# Shaping an antibody against WhiB

The target was WhiB, a transcriptional regulator from Actinomycetes: MSDWRHNAICRDEDPELFFPVGNSGPALAQIADAKLVCARCPVTADCLSWALKSGQDAGVWGGMSEDERRALKRRNARTRTRSSV

The starting binder was an antibody Fv: VH: EVQLVQSGAEVKKPGASVKVSCKASGYTFTGRAIHWVRQAPGQGLEWIGGIFRSRGRIKYRQKFQGRVTMTADTSTSTVYMELSSLRSEDTAVYYCARKSDDPVGHRGYAVFGVWGQGTLVTVSS VL: DVQVTQSPSSLSASVGDRVTITCRSSQSLLSRPGYNALSWYLHKPGKAPQLLIYEASNRASGVPDRFSGSGSGTDFTLTISSLQPEDFATYYCMQNLGSLLTFGQGTKVEIK

Co-folded model of the target and the binder:
């Protein structure tokens, strides 16, 4: 039973904190607040890895917003294409 | 020992307000959410609301919105629930509750493993 | 709001009986990470409620193994395999999918 979720500190937070709506100033502030929680979390790397593998399109996971995870996926795909040299 | 100790029973008239306290001990209070649940005579359990860990995030059941206020005082490790404009239907035992220490595998979801002893609030004319 | 409805509202049973209580949700309680956001509580008059089951099927610390939970999505069951004298109480399911929490109406288990 190595479920990293049991060690996540976001378990005591309002779950809606991690699902901001929109791209406006309040949504950006909410993302920042969620990231502060993730910055203290001992399992952030496991959380991010899981979110990328399971295709979580929405919310802040592993310290990254949905936009940041999308950008990371694009960067990784581009790197694999170039490294075929 | 983890404990939630509530203030004593209250008798109020309709239209008054009541403020129930819930003092936490035996764990690090800062950052732990506290919820309030009541049971009126002959009725089931009813969730009222909760005050969450960071940034003063608070959620109330719609039925209580506008009549309930939850606050926390970290210096005394105490949460308060104030219910205004009391009616006879608000007669109930009021409980504070904290999330269980059991390994709950989902973010931020409340599962109540630690409860206060309850506070009887009686609203009578 | 997510609603949960228990069945039956009451039942009579003897010590040693197998007891089954159901909880039905108006929406799926299966979370995105794959956990069911449903818990079960025992409540006796004059005492605080006691957590029995979390995430539909996990027994809380210190809860006897005669208590078991099952189900997924919208339909959930609490089973007491062999009823004991201390098990006469009212049982509640609670959905905890988001920030707004809902208890079922309760099921009173009475001595026959």
């Amino acid at each position: 039973m190595s479920d990293w979720r049991h060690n996540a500190i976001c378990r005591d937070e309002d779950p809606e904190l991690f699902f901001p709506v929109g791209n406006s100033g309040p949504a950006l502030a909410q993302i920042a607040d969620a990231k502060l929680v993730c910055a203290r979390c001992p399992v952030t790397a496991d959380c991010l890895s899981w979110a990328l593998k399971s295709g979580q399109d929405a919310g802040v996971w592993g310290g990254m917003s949905e936009d940041e995870r999308r950008a990371l996926k694009r960067r990784n795909a581009r790197t694999r294409t170039r490294s075929s040299v | 020992e983890v404990q939630l100790v509530q203030s004593g029973a209250e008798v109020k008239k309709p239209g008054a307000s009541v403020k129930v306290s819930c003092k936490a001990s035996g764990y690090t209070f800062t950052g732990r959410a506290i919820h309030w649940v009541r049971q009126a005579p002959g009725q089931g359990l009813e969730w009222i609301g909760g005050i969450f860990r960071s940034r003063g995030r608070i959620k109330y059941r719609q039925k209580f919105q506008g009549r309930v206020t939850m606050t926390a005082d970290t210096s005394t490790s105490t949460v308060y629930m104030e219910l205004s404009s009391l009616r006879s239907e608000d007669t109930a035992v009021y409980y504070c509750a904290r999330k269980s220490d059991d390994p709950v595998g989902h973010r931020g979801y409340a599962v109540f493993g630690v409860w206060g002893q309850g506070t009887l609030v009686t609203v009578s004319s | 709001d997510v609603q949960v409805t228990q069945s039956p509202s009451s039942l009579s049973a003897s010590v040693g009986d197998r007891v089954t209580i159901t909880c039905r949700s108006s929406q799926s309680l299966l979370s995105r990470p794959g956990y069911n956001a449903l818990s079960w509580y025992l409540h006796k008059p004059g005492k605080a409620p006691q957590l029995l089951i979390y995430e539909a099927s996990n027994r809380a610390s210190g809860v006897p193994d005669r208590f078991s939970g099952s189900g997924s999505g919208t339909d959930f069951t609490l089973t007491i395999s062999s009823l004991q004298p201390e098990d006469f109480a009212t049982y509640y399911c609670m959905q905890n999918l988001g920030s707004l929490l809902t208890f079922g109406q309760g099921t009173k288990v009475e001595i026959k």

The site centred on WhiB's acidic Asp12, Glu13, Asp14 and Glu16, next to the positively charged Arg11. Around them lay Trp4, Phe18, Trp50 and Trp61, along with Leu17, Leu36 and Val37.

Numbering is sequential along each chain. Binder residues carry a VH or VL label, and unlabelled residues belong to WhiB. Each round made swaps in the template, the best design so far. All structures and binding effects here were computed, not measured.

## The VH loops

Round 1 swapped VH arginine 55 to phenylalanine and VH histidine 106 to phenylalanine, and the predicted verdict for binding was improvement. VH Phe55 gave up a salt bridge with Asp33 to lie against Leu17, Asp33, Leu36 and Val37. Where VH His106 had only grazed Arg11, VH Phe106 nestled among Trp4, Arg5, Trp50 and Trp61. Both rings plausibly helped by covering nonpolar surface, though their contributions could not be separated. This became the template.

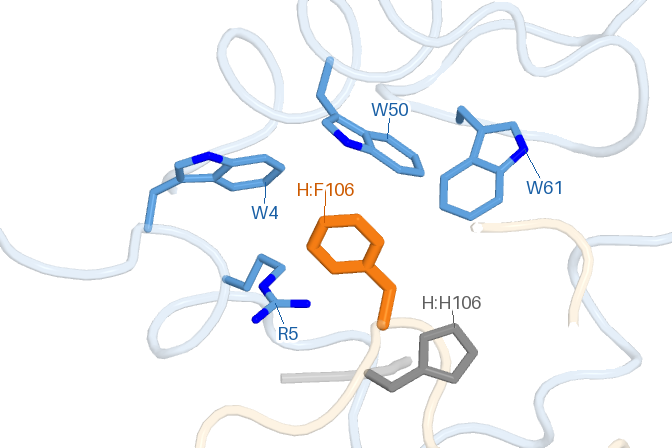
VH histidine 106 to phenylalanine, with the old side chain gray, the new one orange, and WhiB's Trp4, Arg5, Trp50 and Trp61 blue. Each close-up shows one of several predicted models, with close polar atoms joined by dashes; the text follows the consensus of the predictions, so the two can differ.

Round 2 swapped VH phenylalanine 55 to arginine, VH proline 103 to isoleucine and VH arginine 107 to glycine. Put simply, the binder was predicted to stick less tightly. VH Arg55 found no lasting partner, and VH Ile103 traded contacts with Asp3 and Arg5 for a backbone hydrogen bond to Arg11. VH Arg107 had rested against Cys10, Pro15, Phe18 and Trp61 while hydrogen bonding to Val60's backbone, a reach glycine could not match. The template stayed.

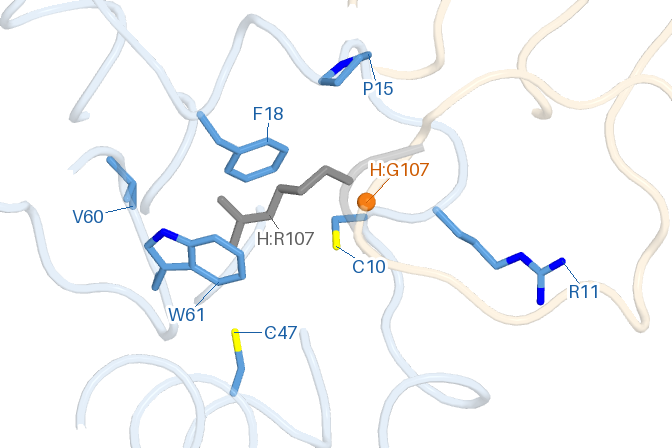
VH arginine 107 to glycine, with Cys10, Pro15, Phe18, Val60 and Trp61.

Round 3 combined VH phenylalanine 29 to tyrosine, VH arginine 53 to lysine and VH proline 103 to glycine. The direction for predicted binding was upward. Neither ring at VH 29 engaged WhiB steadily. VH Lys53 kept arginine's contacts with Asp12 but left Glu13, while VH Gly103 let go of Asp3 and Arg5 and merely brushed His6. These contacts did not explain the gain, although glycine may have let CDR-H3 settle more comfortably. All three swaps entered the template.

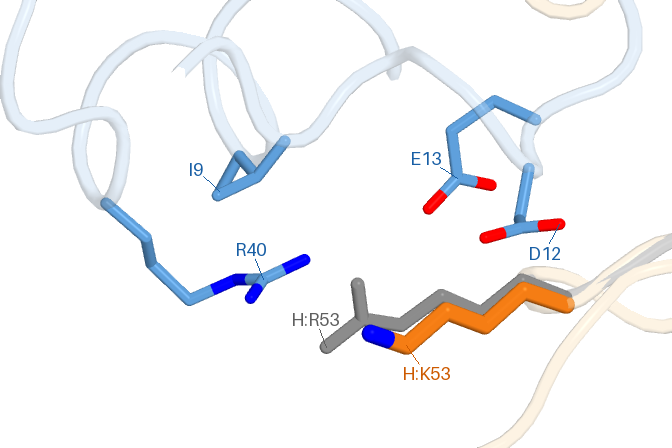
VH arginine 53 to lysine, with Ile9, Asp12, Glu13 and Arg40.

## CDR-H3 and CDR-L1 near the tryptophans

Once round 4 had swapped VH glycine 105 to serine, VH phenylalanine 106 to histidine and VH arginine 107 to serine, the modelled grip was far looser than the template's. The variant could not be placed reliably, leaving its contacts unknown. VH Gly105 had made only glancing contact, so removing the ring among the tryptophans and the arginine against Phe18 and Trp61 seemed the likelier cost. None was kept.

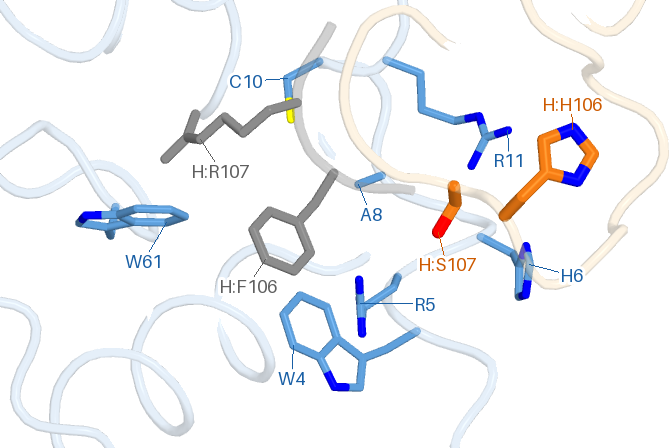
VH arginine 107 to serine and VH phenylalanine 106 to histidine, overlaid on the template's pose, with Trp4, Arg5 and Trp61.

Round 5 swapped VH arginine 32 to serine, VH glycine 105 to arginine and VH phenylalanine 106 to proline, which seemed to leave predicted affinity lower. VH Ser32 lost the salt bridge to Asp12. VH Arg105 formed one with Asp3 but came close to the similarly charged Arg5. VH Pro106 touched Arg5 and Ala8 without reaching the tryptophans. The new charge pair apparently could not repay those losses, and the template stood.

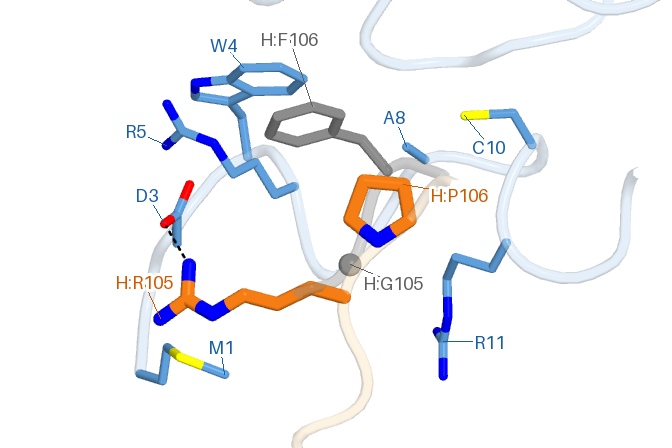
VH phenylalanine 106 to proline and VH glycine 105 to arginine, with Asp3, Trp4, Arg5 and Ala8.

In round 6, VL arginine 32 to tyrosine was predicted to roughly preserve the template's affinity. The arginine had leaned on Phe19 and Ala58, with a backbone hydrogen bond to Gln56. The tyrosine instead met Trp50, which VL Pro33 no longer touched. It looked like an even trade, and the template kept its arginine.

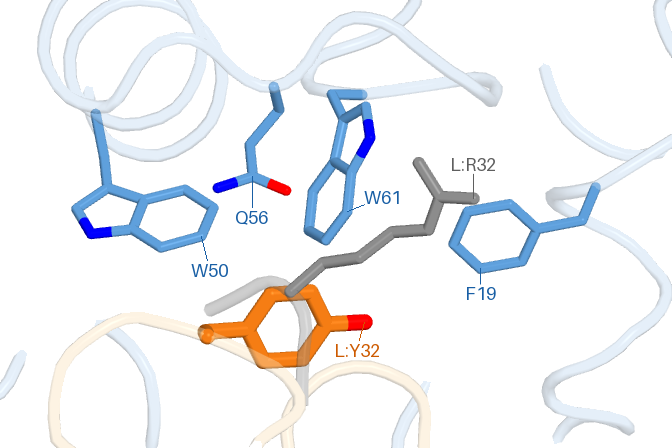
VL arginine 32 to tyrosine, with the old binder overlaid on the new pose beside Phe19, Trp50, Gln56 and Trp61.

## Around the acidic stretch

When round 7 introduced VH arginine 32 to histidine, VH phenylalanine 52 to lysine and VH aspartate 101 to glutamate, the computed verdict was severe impairment. No trustworthy pose emerged. In the template, VH Arg32 had paired with Asp12, VH Phe52 had covered Glu13, Asp14 and Pro15, and VH Asp101 had skimmed His6 and Arg11. Lysine suited the acidic surface in charge, but perhaps could not replace a flat ring, especially with the salt-bridging arginine also gone. The swaps were dropped.

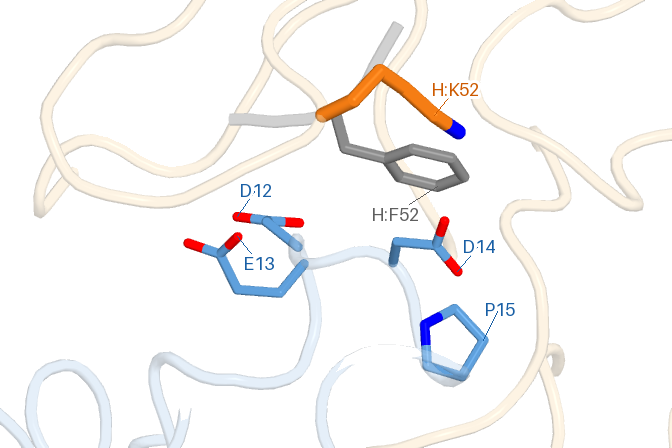
VH phenylalanine 52 to lysine, with Asp12, Glu13, Asp14 and Pro15.

Round 8 swapped VH lysine 53 to arginine, VH phenylalanine 55 to arginine and VH glycine 105 to serine. In plain terms, the binder was expected to stick far less tightly. VH Arg53 added a salt bridge to Asp12, and VH Ser105 a backbone hydrogen bond to Arg11. However, VH Arg55 abandoned the patch around Leu17, Leu36 and Val37, and VH Phe52 slipped off Pro15. Lost nonpolar packing probably outweighed the polar additions. The template was unchanged.

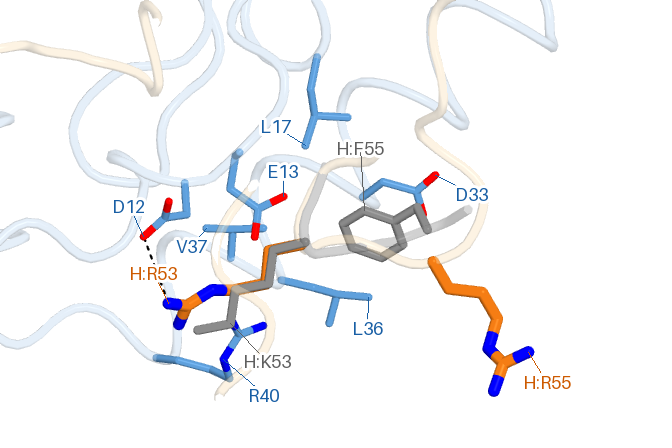
VH lysine 53 to arginine and VH phenylalanine 55 to arginine, with Asp12, Leu17, Asp33, Leu36 and Val37.

Round 9 brought VH alanine 33 to valine, VH serine 100 to threonine and VL serine 99 to asparagine. Predicted binding headed downward. VH Val33 still touched Asp12 but lost its backbone hydrogen bond there, while VH Thr100 retained the one to Arg11. VL Asn99 spread across Asp14, Pro15 and Glu16 but lost a backbone bond to Glu16. Extra bulk may have disturbed the backbone's fit. The template kept the smaller residues.

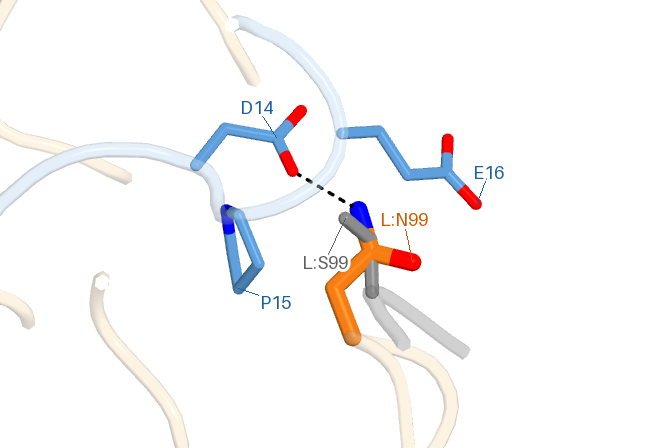
VL serine 99 to asparagine, with Asp14, Pro15 and Glu16.

Once round 10 had swapped VH phenylalanine 52 to tyrosine and VH arginine 107 to serine, the binder was predicted to grip far more loosely. VH Tyr52 covered the same residues as before. VH Ser107 only grazed Pro15, forfeiting Phe18, Trp61 and the bond to Val60's backbone. That suggested the missing arginine was responsible, although a cost from tyrosine's hydroxyl could not be excluded. Neither swap was kept.

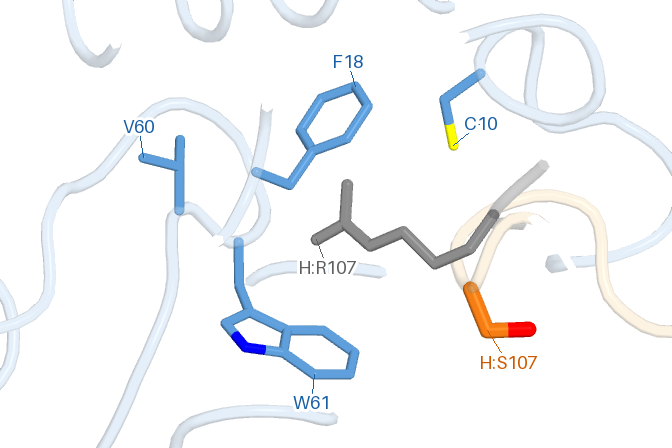
VH arginine 107 to serine, with Cys10, Phe18, Val60 and Trp61.

Round 11 swapped VH arginine 32 to glutamine, VH aspartate 101 to glycine and VH valine 104 to threonine, and appeared to leave computed affinity far lower. The variant's placement was too uncertain to read. VH Asp101 and VH Val104 had hardly touched WhiB, whereas VH Arg32 had made a salt bridge to Asp12 that neutral glutamine could not reproduce. That loss, or a reshaped CDR-H3, might have been responsible. The template stayed.

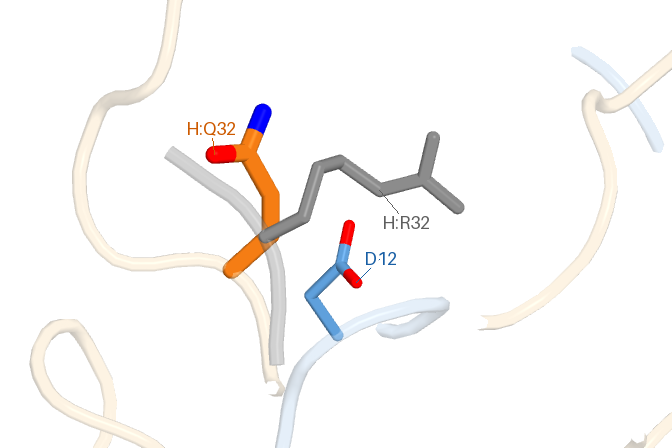
VH arginine 32 to glutamine, overlaid on the template's pose beside Asp12.

In round 12, VH glycine 108 to arginine and VL serine 99 to arginine were predicted to reduce affinity sharply compared with the template. VH Arg108 lost glycine's backbone bond to Cys10 and scarcely reached Pro15. VL Arg99 still touched Glu16 but shed the hydrogen bonds to it and Asp14. Neither arginine formed a salt bridge, suggesting a poor fit despite the nearby acids. Both were discarded.

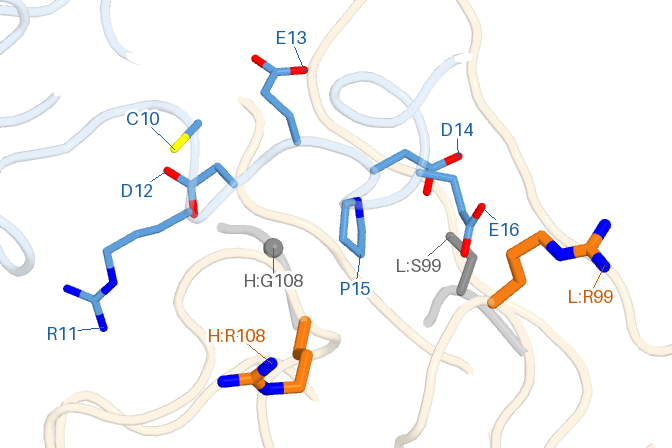
VL serine 99 to arginine and VH glycine 108 to arginine, with Cys10 through Glu16.

## CDR-H3 beside Arg11

When round 13 introduced VH lysine 99 to proline, the predicted verdict was improvement. The lysine had held its positive charge near Arg11, whereas the uncharged proline rested against that residue. Other loop contacts shifted: VH Val104 gained a backbone bond to Arg11, VH Gly105 took over from VH Gly108 in bonding to Cys10, and VH Phe106 exchanged Trp50 for Ala8. Relief of repulsion and a better loop shape were both plausible causes. This became the template.

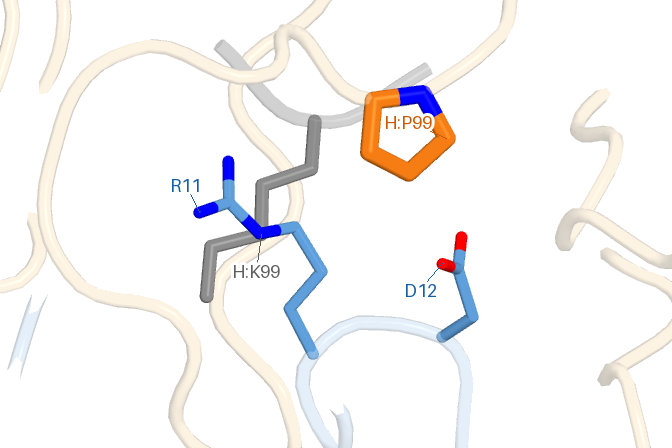
VH lysine 99 to proline, with Arg11 and Asp12.

Round 14 swapped VH glycine 105 to proline. Put simply, the modelled binder stuck about as before. Glycine's backbone bonds to Arg5, Cys10 and Arg11 gave way to packing against Arg5, His6 and Arg11. Proline lacks a backbone hydrogen to donate, and its ring apparently just made up the difference. The template kept glycine.

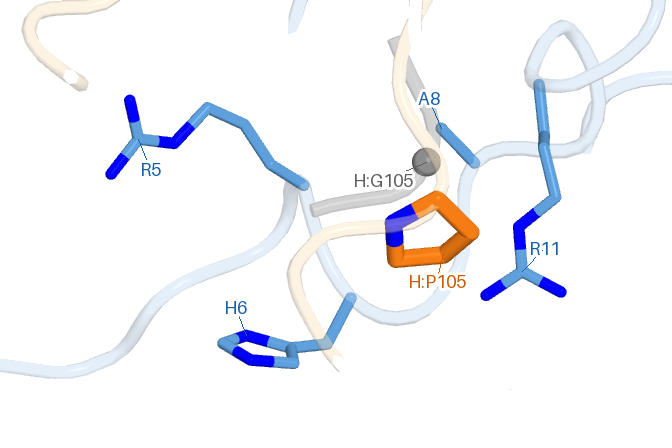
VH glycine 105 to proline, with Arg5, His6, Ala8 and Arg11.

## CDR-H2 beside Asp14

Round 15 swapped VH arginine 57 to glycine, and the direction for predicted binding was steeply downward. The arginine had lain against Asp14 and Leu17, forming a salt bridge with the former. With glycine, no dependable pose appeared. This lone swap isolated the position's importance, probably for both charge pairing and packing, and it was not adopted.

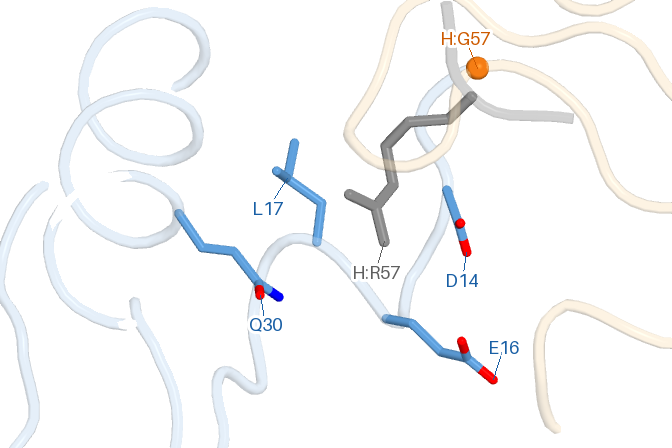
VH arginine 57 to glycine, overlaid on the template's pose, with Asp14, Glu16, Leu17 and Gln30.

## The whole interface

The best design carried the swaps from rounds 1, 3 and 13, and was predicted to bind far better than the start, through a confidently modelled interface: VH: EVQLVQSGAEVKKPGASVKVSCKASGYTYTGRAIHWVRQAPGQGLEWIGGIFKSFGRIKYRQKFQGRVTMTADTSTSTVYMELSSLRSEDTAVYYCARPSDDGVGFRGYAVFGVWGQGTLVTVSS VL: DVQVTQSPSSLSASVGDRVTITCRSSQSLLSRPGYNALSWYLHKPGKAPQLLIYEASNRASGVPDRFSGSGSGTDFTLTISSLQPEDFATYYCMQNLGSLLTFGQGTKVEIK

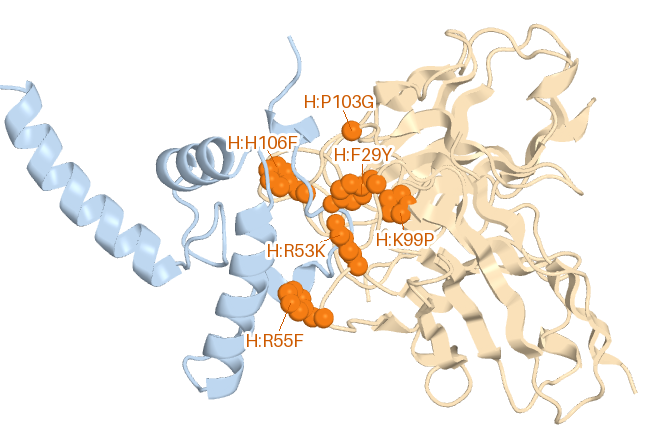
The final complex, with WhiB pale blue, the binder pale orange and side chains that differ from the start as orange spheres.

The predictions favored well-placed positive charges along WhiB's acidic stretch: VH Arg57 at Asp14 most clearly, VH Arg32 at Asp12, and the untested VH Lys59 at Asp14 and Glu16. They also favored phenylalanines at VH 52 over Pro15, VH 55 on the leucine and valine patch and VH 106 among the tryptophans, plus a long VH Arg107 reaching Phe18, Val60 and Trp61. Beside Arg11, they preferred proline to lysine at VH 99.

The changes to avoid, mostly inferred from combined swaps, were shortening those arginines, replacing the rings with charged or smaller residues, and adding bulk at VH Ala33, VH Gly108 or VL Ser99. Where a variant gained a salt bridge but gave up aromatic packing, predicted binding fell.